# A helical minibinder against a Methanomethylovorans RNA-binding protein

Target sequence: MRDMKRLGTVLHAFGNGTLIIQGDDKAPKGEKPHVNSSVMDKTVKRIGKVTNYFGPVANPYYTVKLDRKVNTLEARHYLNERLYVQ

Starting binder sequence: MSDEEIEELFKKLQKAIEEFYEEPSEDRANKILDLVEPLKDEESEVMKKIYKDFKKFLEEWLANQ

In silico complex, binder last:
Amino acid sequence: MRDMKRLGTVLHAFGNGTLIIQGDDKAPKGEKPHVNSSVMDKTVKRIGKVTNYFGPVANPYYTVKLDRKVNTLEARHYLNERLYVQ
Amino acid sequence: MSDEEIEELFKKLQKAIEEFYEEPSEDRANKILDLVEPLKDEESEVMKKIYKDFKKFLEEWLANQ
């Protein structure tokens, strides 16, 4: 995918397939991720979607619901990894 | 709190935040503050940081109303 934007870094993984993301220090200008945006890892593999966002606009937190095919072990491997949105 | 309790808290928090961003009010700000309060005592530094960030954000918002 040629036009991926940075979402942020994974801070926490819940057992139900939800991730907490700390948004990037320098959020993409002019556009922020919408709910339901596809989330990709650094290898451009789609792993889930943005379900919500919260906190200060400059440094938001996001939630990502992982696709069912992403199991618990894979989810934990994303801790501290940067994720992306299309 | 258990992981299940924290997950349920975040579901309620997401809904409260959506309502706050849709139409900000002191009642909605205080609802979010009440929801995050239990996180201050969690052992997880991530949970405590989330509490501090929300508290700072909402208290600053309330002070400017």

The target was an RNA-binding protein involved in rRNA processing, from Methanomethylovorans; the sequence may represent one domain of it. The site lay across several strands and their adjoining loops. It offered nonpolar and aromatic side chains, including L11, F14, I20, Y53, F54, P56 and Y61, alongside polar groups such as H12 and N52.

The 65-residue binder met this surface with helices 1 and 3. Both chains began with a phenylalanine at position 54, distinguished here as binder F54 and target F54. Each variant was made from, and compared with, the best design so far, called the parent sequence. All structures and outcomes came from computational prediction, and none was measured in an experiment.

## 1. F54->Q

The predicted affinity conferred by F54->Q, in helix 3, roughly equalled that of the parent sequence. The binder's phenylalanine had rested against target F54. Glutamine kept that contact and added a hydrogen bond to the backbone of target G55, which may have offset the loss of the ring. The mutation was not retained.

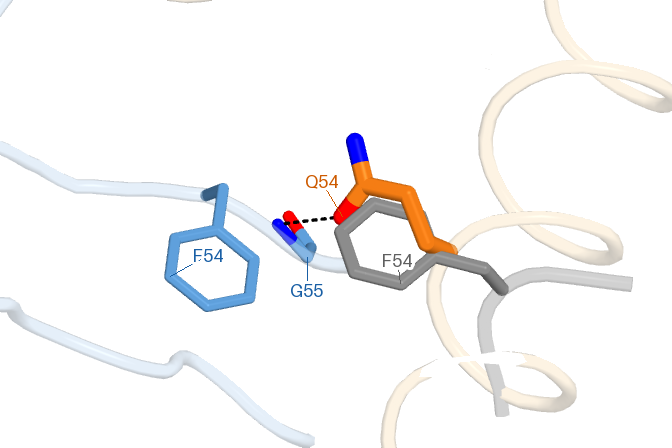
Binder mutation F54->Q, with the old side chain in gray, the new one in orange, and target F54 and G55 in blue. Here and below, any dashes link polar atoms that lie close in one sampled model; some don't hold up in repeat predictions, and the text doesn't count them.

## 2. E7->N

Once E7->N was introduced in helix 1, the design became a weaker binder in the model. Glutamate had lain against target F14 and N16 and hydrogen-bonded to the backbone of G15. The variant could not be placed reliably on the target, so its contacts offered no explanation, and it was set aside.

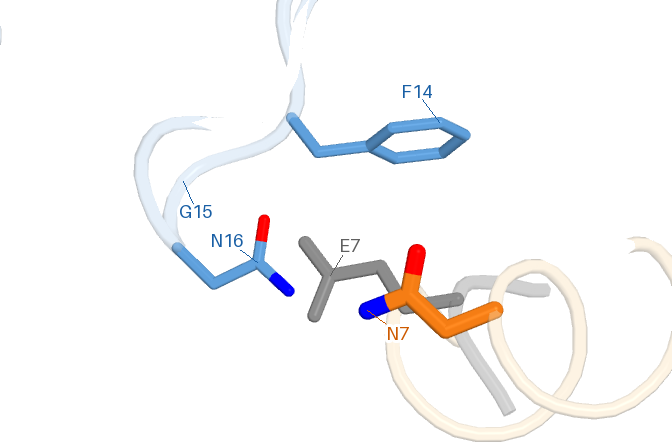
Binder mutation E7->N with target F14, G15 and N16.

## 3. I17->L

With I17->L in place in helix 1, the binder was predicted to roughly match the parent sequence. Leucine preserved isoleucine's contact with target F54 and also reached G55. Exchanging these isomers apparently altered the nonpolar surface too little to matter, and isoleucine stayed.

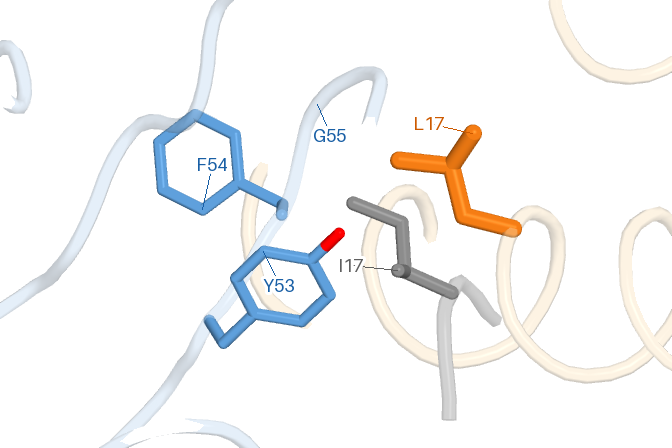
Binder mutation I17->L with target Y53, F54 and G55.

## 4. Y21->I

In the Y21->I variant, the binder's computed hold on the target was essentially unchanged. This helix 1 tyrosine had touched target Y53 and hydrogen-bonded to the backbone of G55, whereas isoleucine found no lasting partner. A new contact between binder F57 and target V57 may have compensated. The parent sequence was kept.

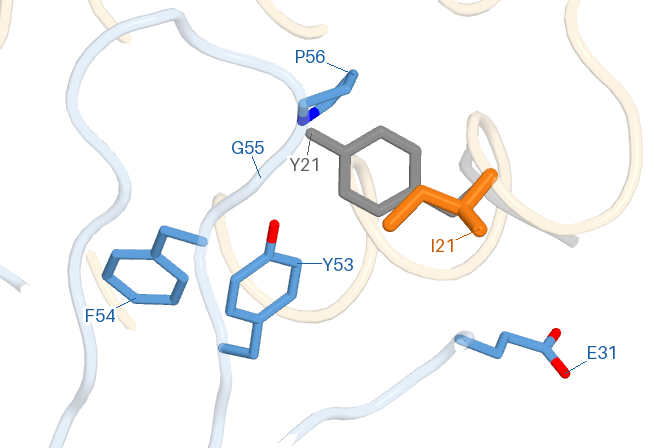
Binder mutation Y21->I with target E31, Y53, F54, G55 and P56.

## 5. F54->N

The modelled affinity conferred by F54->N was about level with that of the parent sequence. Asparagine gave up the ring's contact with target F54 and only grazed G55 and P56. Meanwhile binder L13 met target F54, suggesting that a neighbor could cover for the missing ring. The mutation was not adopted.

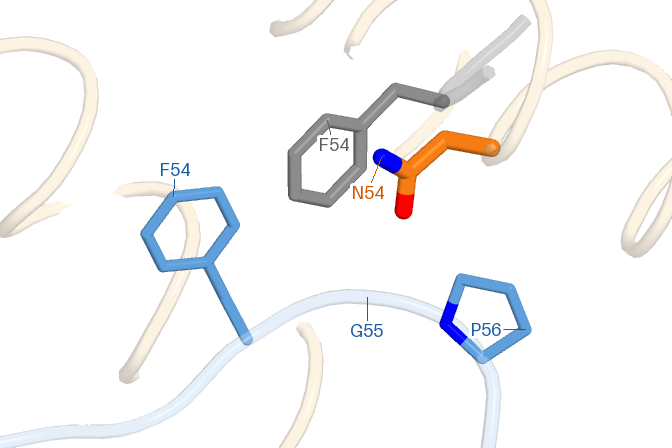
Binder mutation F54->N with target F54, G55 and P56.

## 6. K49->S

Once K49->S was introduced in helix 3, predicted binding became neither appreciably tighter nor weaker. Lysine had hydrogen-bonded to target Y61, which the short serine scarcely reached. That bond seemed to contribute little, as is common when water competes for the same polar groups. Lysine remained.

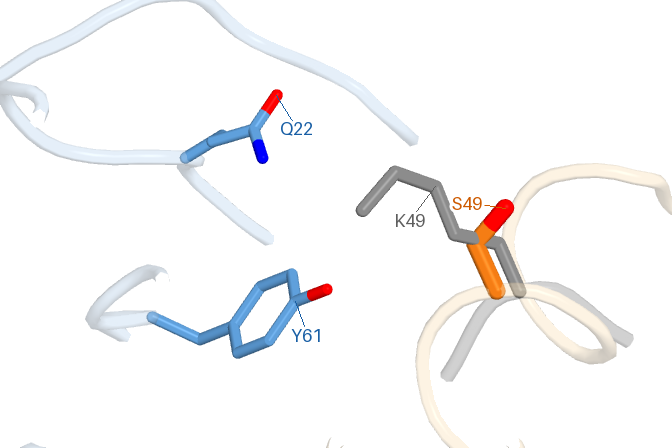
Binder mutation K49->S with target Q22 and Y61.

## 7. I50->F

With I50->F in place in helix 3, the binder was expected to underperform the parent sequence. Isoleucine had sat against target Y61. The larger ring may have crowded the interface, but no dependable bound arrangement emerged to support that inference. Isoleucine was kept.

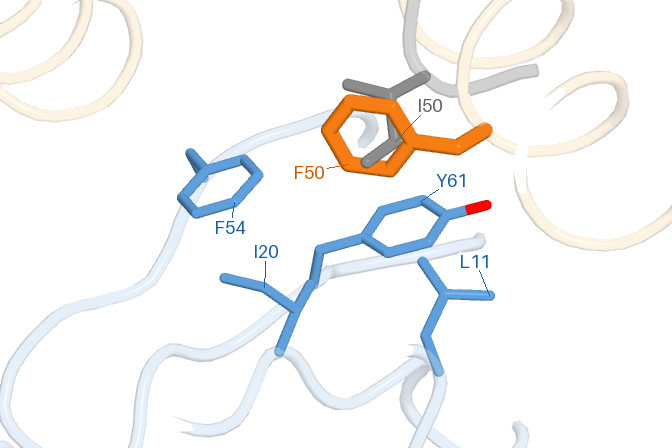
Binder mutation I50->F with target L11, I20, F54 and Y61.

## 8. E7->L

In the E7->L variant, the binder's predicted hold on the target was stronger. Leucine gave up glutamate's contact with target N16 and its hydrogen bond to the G15 backbone, settling against F14 and T18. An aromatic ring and a threonine methyl group plausibly suited a hydrocarbon partner better than a carboxylate, which is costly to remove from water. The mutation was carried forward.

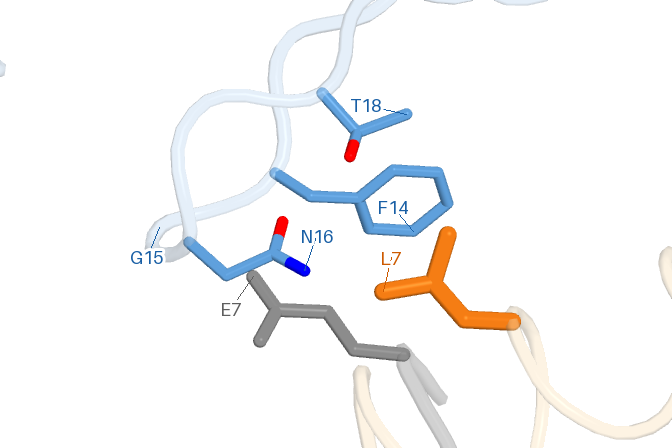
Binder mutation E7->L with target F14, G15, N16 and T18.

## 9. L13->V

The computed affinity conferred by L13->V, in helix 1, exceeded that of the parent sequence. Leucine had pressed against target F54, which valine only brushed. Farther along the helix, binder Q14 gained contact with target Y53, binder E18 hydrogen-bonded to that same tyrosine, and binder Y21 bonded to the backbone of target V57.

Other contacts lapsed, including that of binder I17 with target F54. The smaller side chain may have let the helix seat itself more favorably overall. V13 joined L7 in the parent sequence.

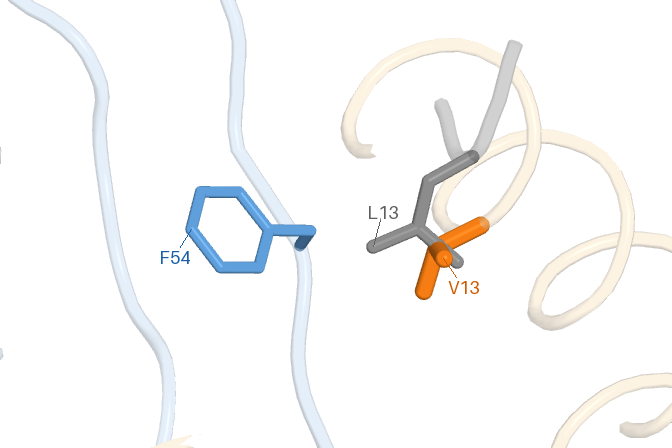
Binder mutation L13->V with target F54.

## 10. F57->V

Once F57->V was introduced in helix 3, the design became a weaker binder by prediction. Both side chains touched target P56, but valine lacks the flat aromatic face that pairs well with a proline ring. This may explain the decline, together with the loss of the hydrogen bond between binder E18 and target Y53. Phenylalanine stayed.

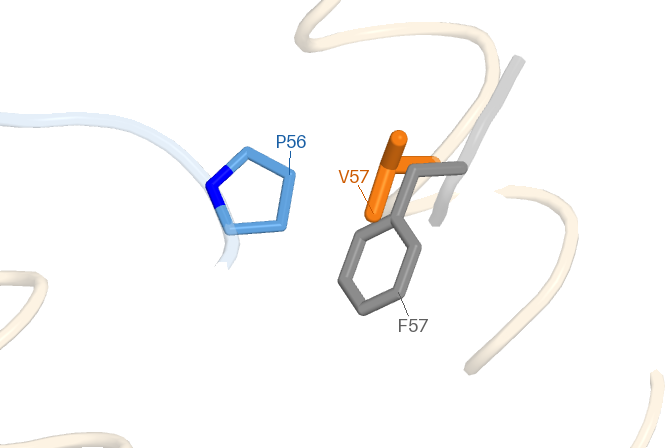
Binder mutation F57->V with target P56.

## 11. V46->E

With V46->E in place in helix 3, the modelled binder appeared to underperform the parent sequence. Glutamate kept valine's contact with target L11 and extended to H12, while binder M47 lost touch with target F14. Placing a charge against a leucine probably cost more than the added reach returned. The variant was dropped.

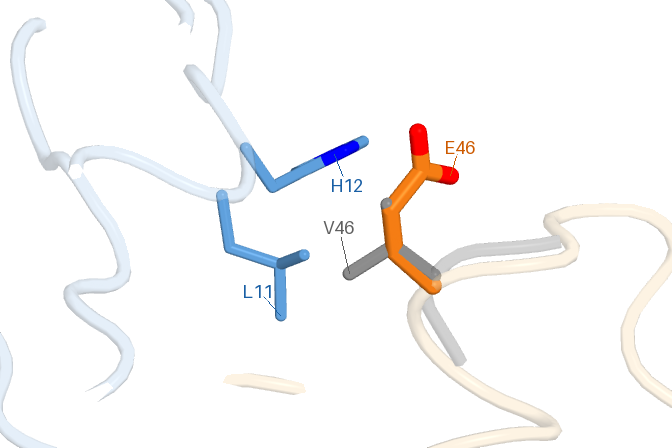
Binder mutation V46->E with target L11 and H12.

## 12. F54->Q

In the F54->Q variant, now made alongside L7 and V13, the binder's predicted hold on the target was far weaker. In this parent sequence the ring spanned target F54, G55 and P56, of which glutamine retained only G55. Hydrogen bonds from binder E18 and Y21 also disappeared. The ring had apparently taken on a larger role since variant 1, and it was kept at this step.

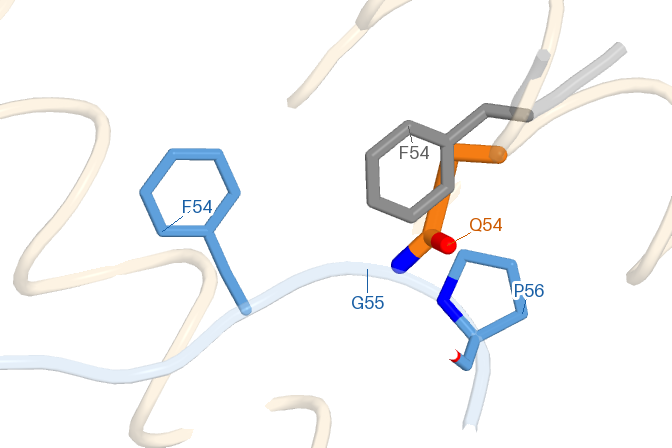
Binder mutation F54->Q with target F54, G55 and P56.

## 13. Q14->Y

The predicted affinity conferred by Q14->Y, in helix 1, trailed that of the parent sequence by a wide margin. Glutamine had lain along target N52, Y53 and F54, whereas tyrosine met only Y53, and binder E18 lost its hydrogen bond to that residue. A slender, flexible side chain probably followed this strand better than a bulky ring could. Glutamine was retained.

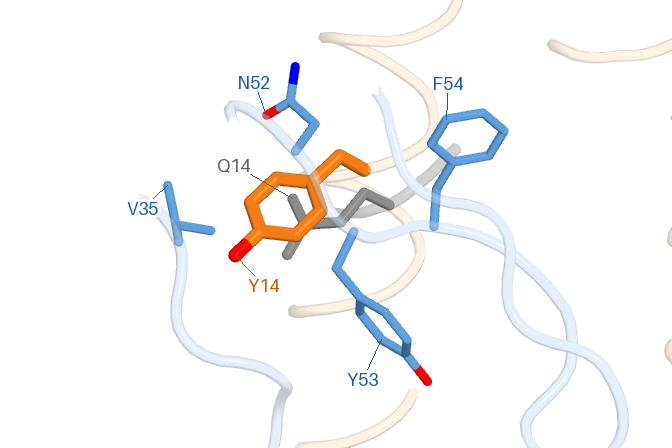
Binder mutation Q14->Y with target V35, N52, Y53 and F54.

## 14. I17->F

Once I17->F was introduced, the design became a tighter binder in the model. Isoleucine had by now touched only target G55, while phenylalanine covered G55 and P56. Binder Y21 also reached target P56, and binder F54 reached target Y61.

Glycine leaves its backbone accessible and proline presents a nonpolar ring, so this loop plausibly suited an aromatic face. Leucine, neutral in an earlier background, had offered no such face. F17 was carried forward.

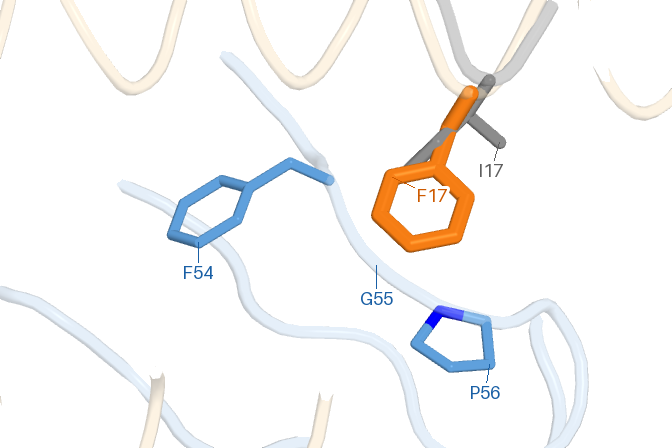
Binder mutation I17->F with target F54, G55 and P56.

## 15. F54->Q

With F54->Q in place alongside F17, the binder was predicted to outbind the parent sequence. Phenylalanine had made contact with target F54, G55, P56 and Y61, all of which glutamine merely skimmed. The gains lay elsewhere: the backbone of binder F10 hydrogen-bonded to target N52, binder I50 met target F54, and binder D53 settled against target Y61.

This sequence differed from variant 12 only at position 17, which tied the reversal to F17. With that ring covering the loop, another at position 54 may have kept the helices from seating closely. Q54 entered the parent sequence.

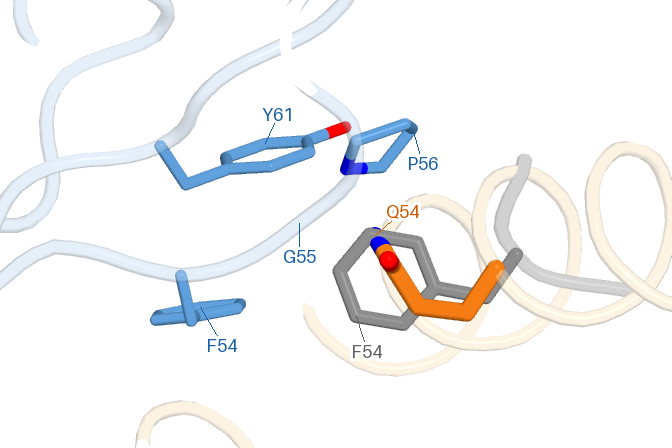
Binder mutation F54->Q with target F54, G55, P56 and Y61.

## 16. S44->N

In the S44->N variant, the binder's computed hold on the target was about the same. Serine, in a binder loop, had hardly reached target H12, whereas asparagine formed a hydrogen bond with it. The bond may only have repaid the cost of displacing water and ordering the side chain. The mutation was not kept.

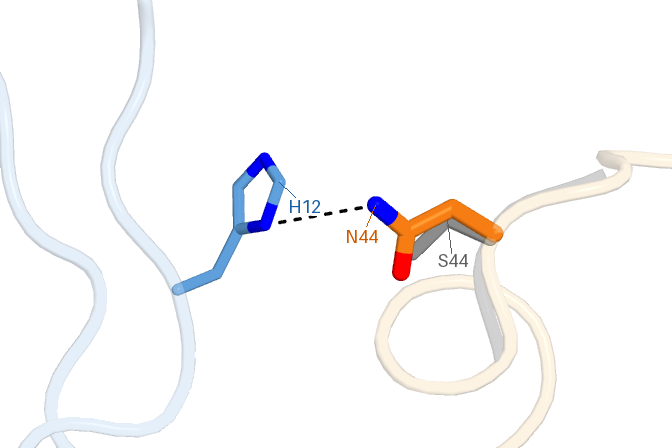
Binder mutation S44->N with target H12.

## 17. L7->P

The modelled affinity conferred by L7->P fell far below that of the parent sequence. Proline touched target F14 and T18 as leucine had, but binder F10 lost its backbone hydrogen bond to target N52, and binder Y21 left target P56. Proline lacks the amide hydrogen that sustains a helix, so distortion of helix 1 was a likely cause. Leucine stayed.

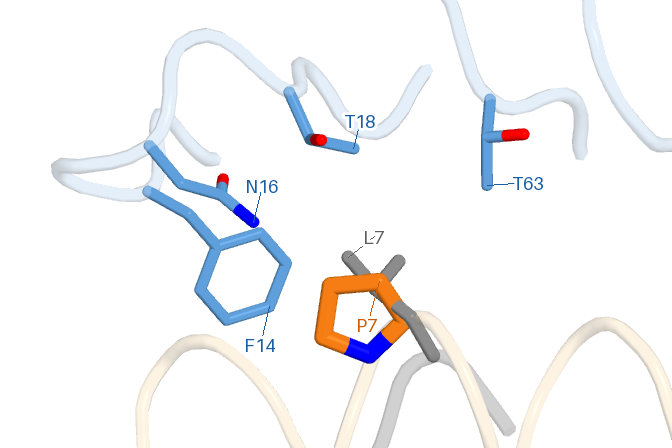
Binder mutation L7->P with target F14, N16, T18 and T63.

## 18. D3->E

Once D3->E was introduced near the start of helix 1, the design was predicted to bind about as tightly as before. Both acidic residues lay against target F14 and hydrogen-bonded to the G15 backbone. Glutamate also bonded to the backbone of target N16, a gain perhaps offset by the cost of restraining a longer side chain. Aspartate remained.

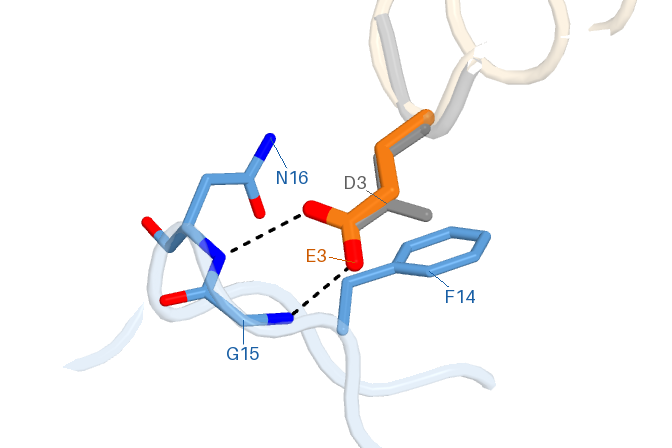
Binder mutation D3->E with target F14, G15 and N16.

## The resulting design and the preferences of the site

The best design was variant 15, carrying E7->L, L13->V, I17->F and F54->Q. Its predicted binding was far better than that of the starting binder, and its interface was modelled with confidence.

Final binder sequence: MSDEEILELFKKVQKAFEEFYEEPSEDRANKILDLVEPLKDEESEVMKKIYKDQKKFLEEWLANQ

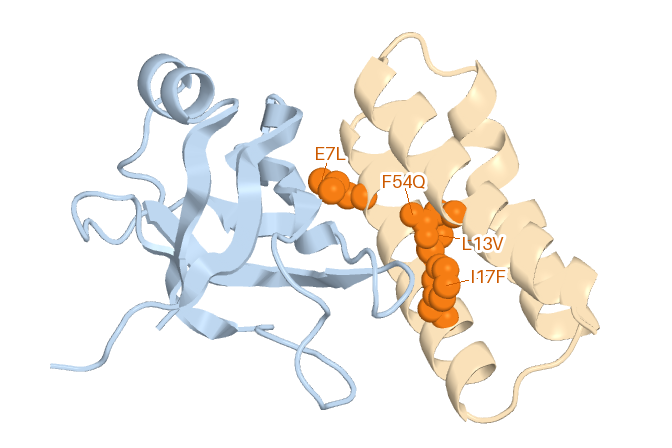
The whole final complex, with the target in pale blue, the binder in pale orange, and side chains that differ from the start as orange spheres.

The predictions favored a largely nonpolar face on helix 1: leucine at position 7 against target F14 and T18, a compact valine at 13 beside target F54, and an aromatic ring at 17 over target G55 and P56. Slender glutamine suited position 14, along target N52 and Y53. Binder F10 covered target I20 and F54, although it was never varied.

On helix 3, they favored nonpolar valine at 46 against target L11, medium-sized isoleucine at 50 among target I20, F54 and Y61, and an aromatic ring at 57 on target P56. Binder position 54 depended on its neighbors: with L7 and V13 present, phenylalanine was strongly preferred alongside I17, but glutamine was preferred alongside F17.

Adding or removing hydrogen bonds at binder positions 3, 21, 44 and 49 made little predicted difference in the backgrounds tested. The changes to avoid, by these predictions, were asparagine or especially proline at 7, bulky rings at 14 and 50, a negative charge at 46, and a small aliphatic side chain at 57.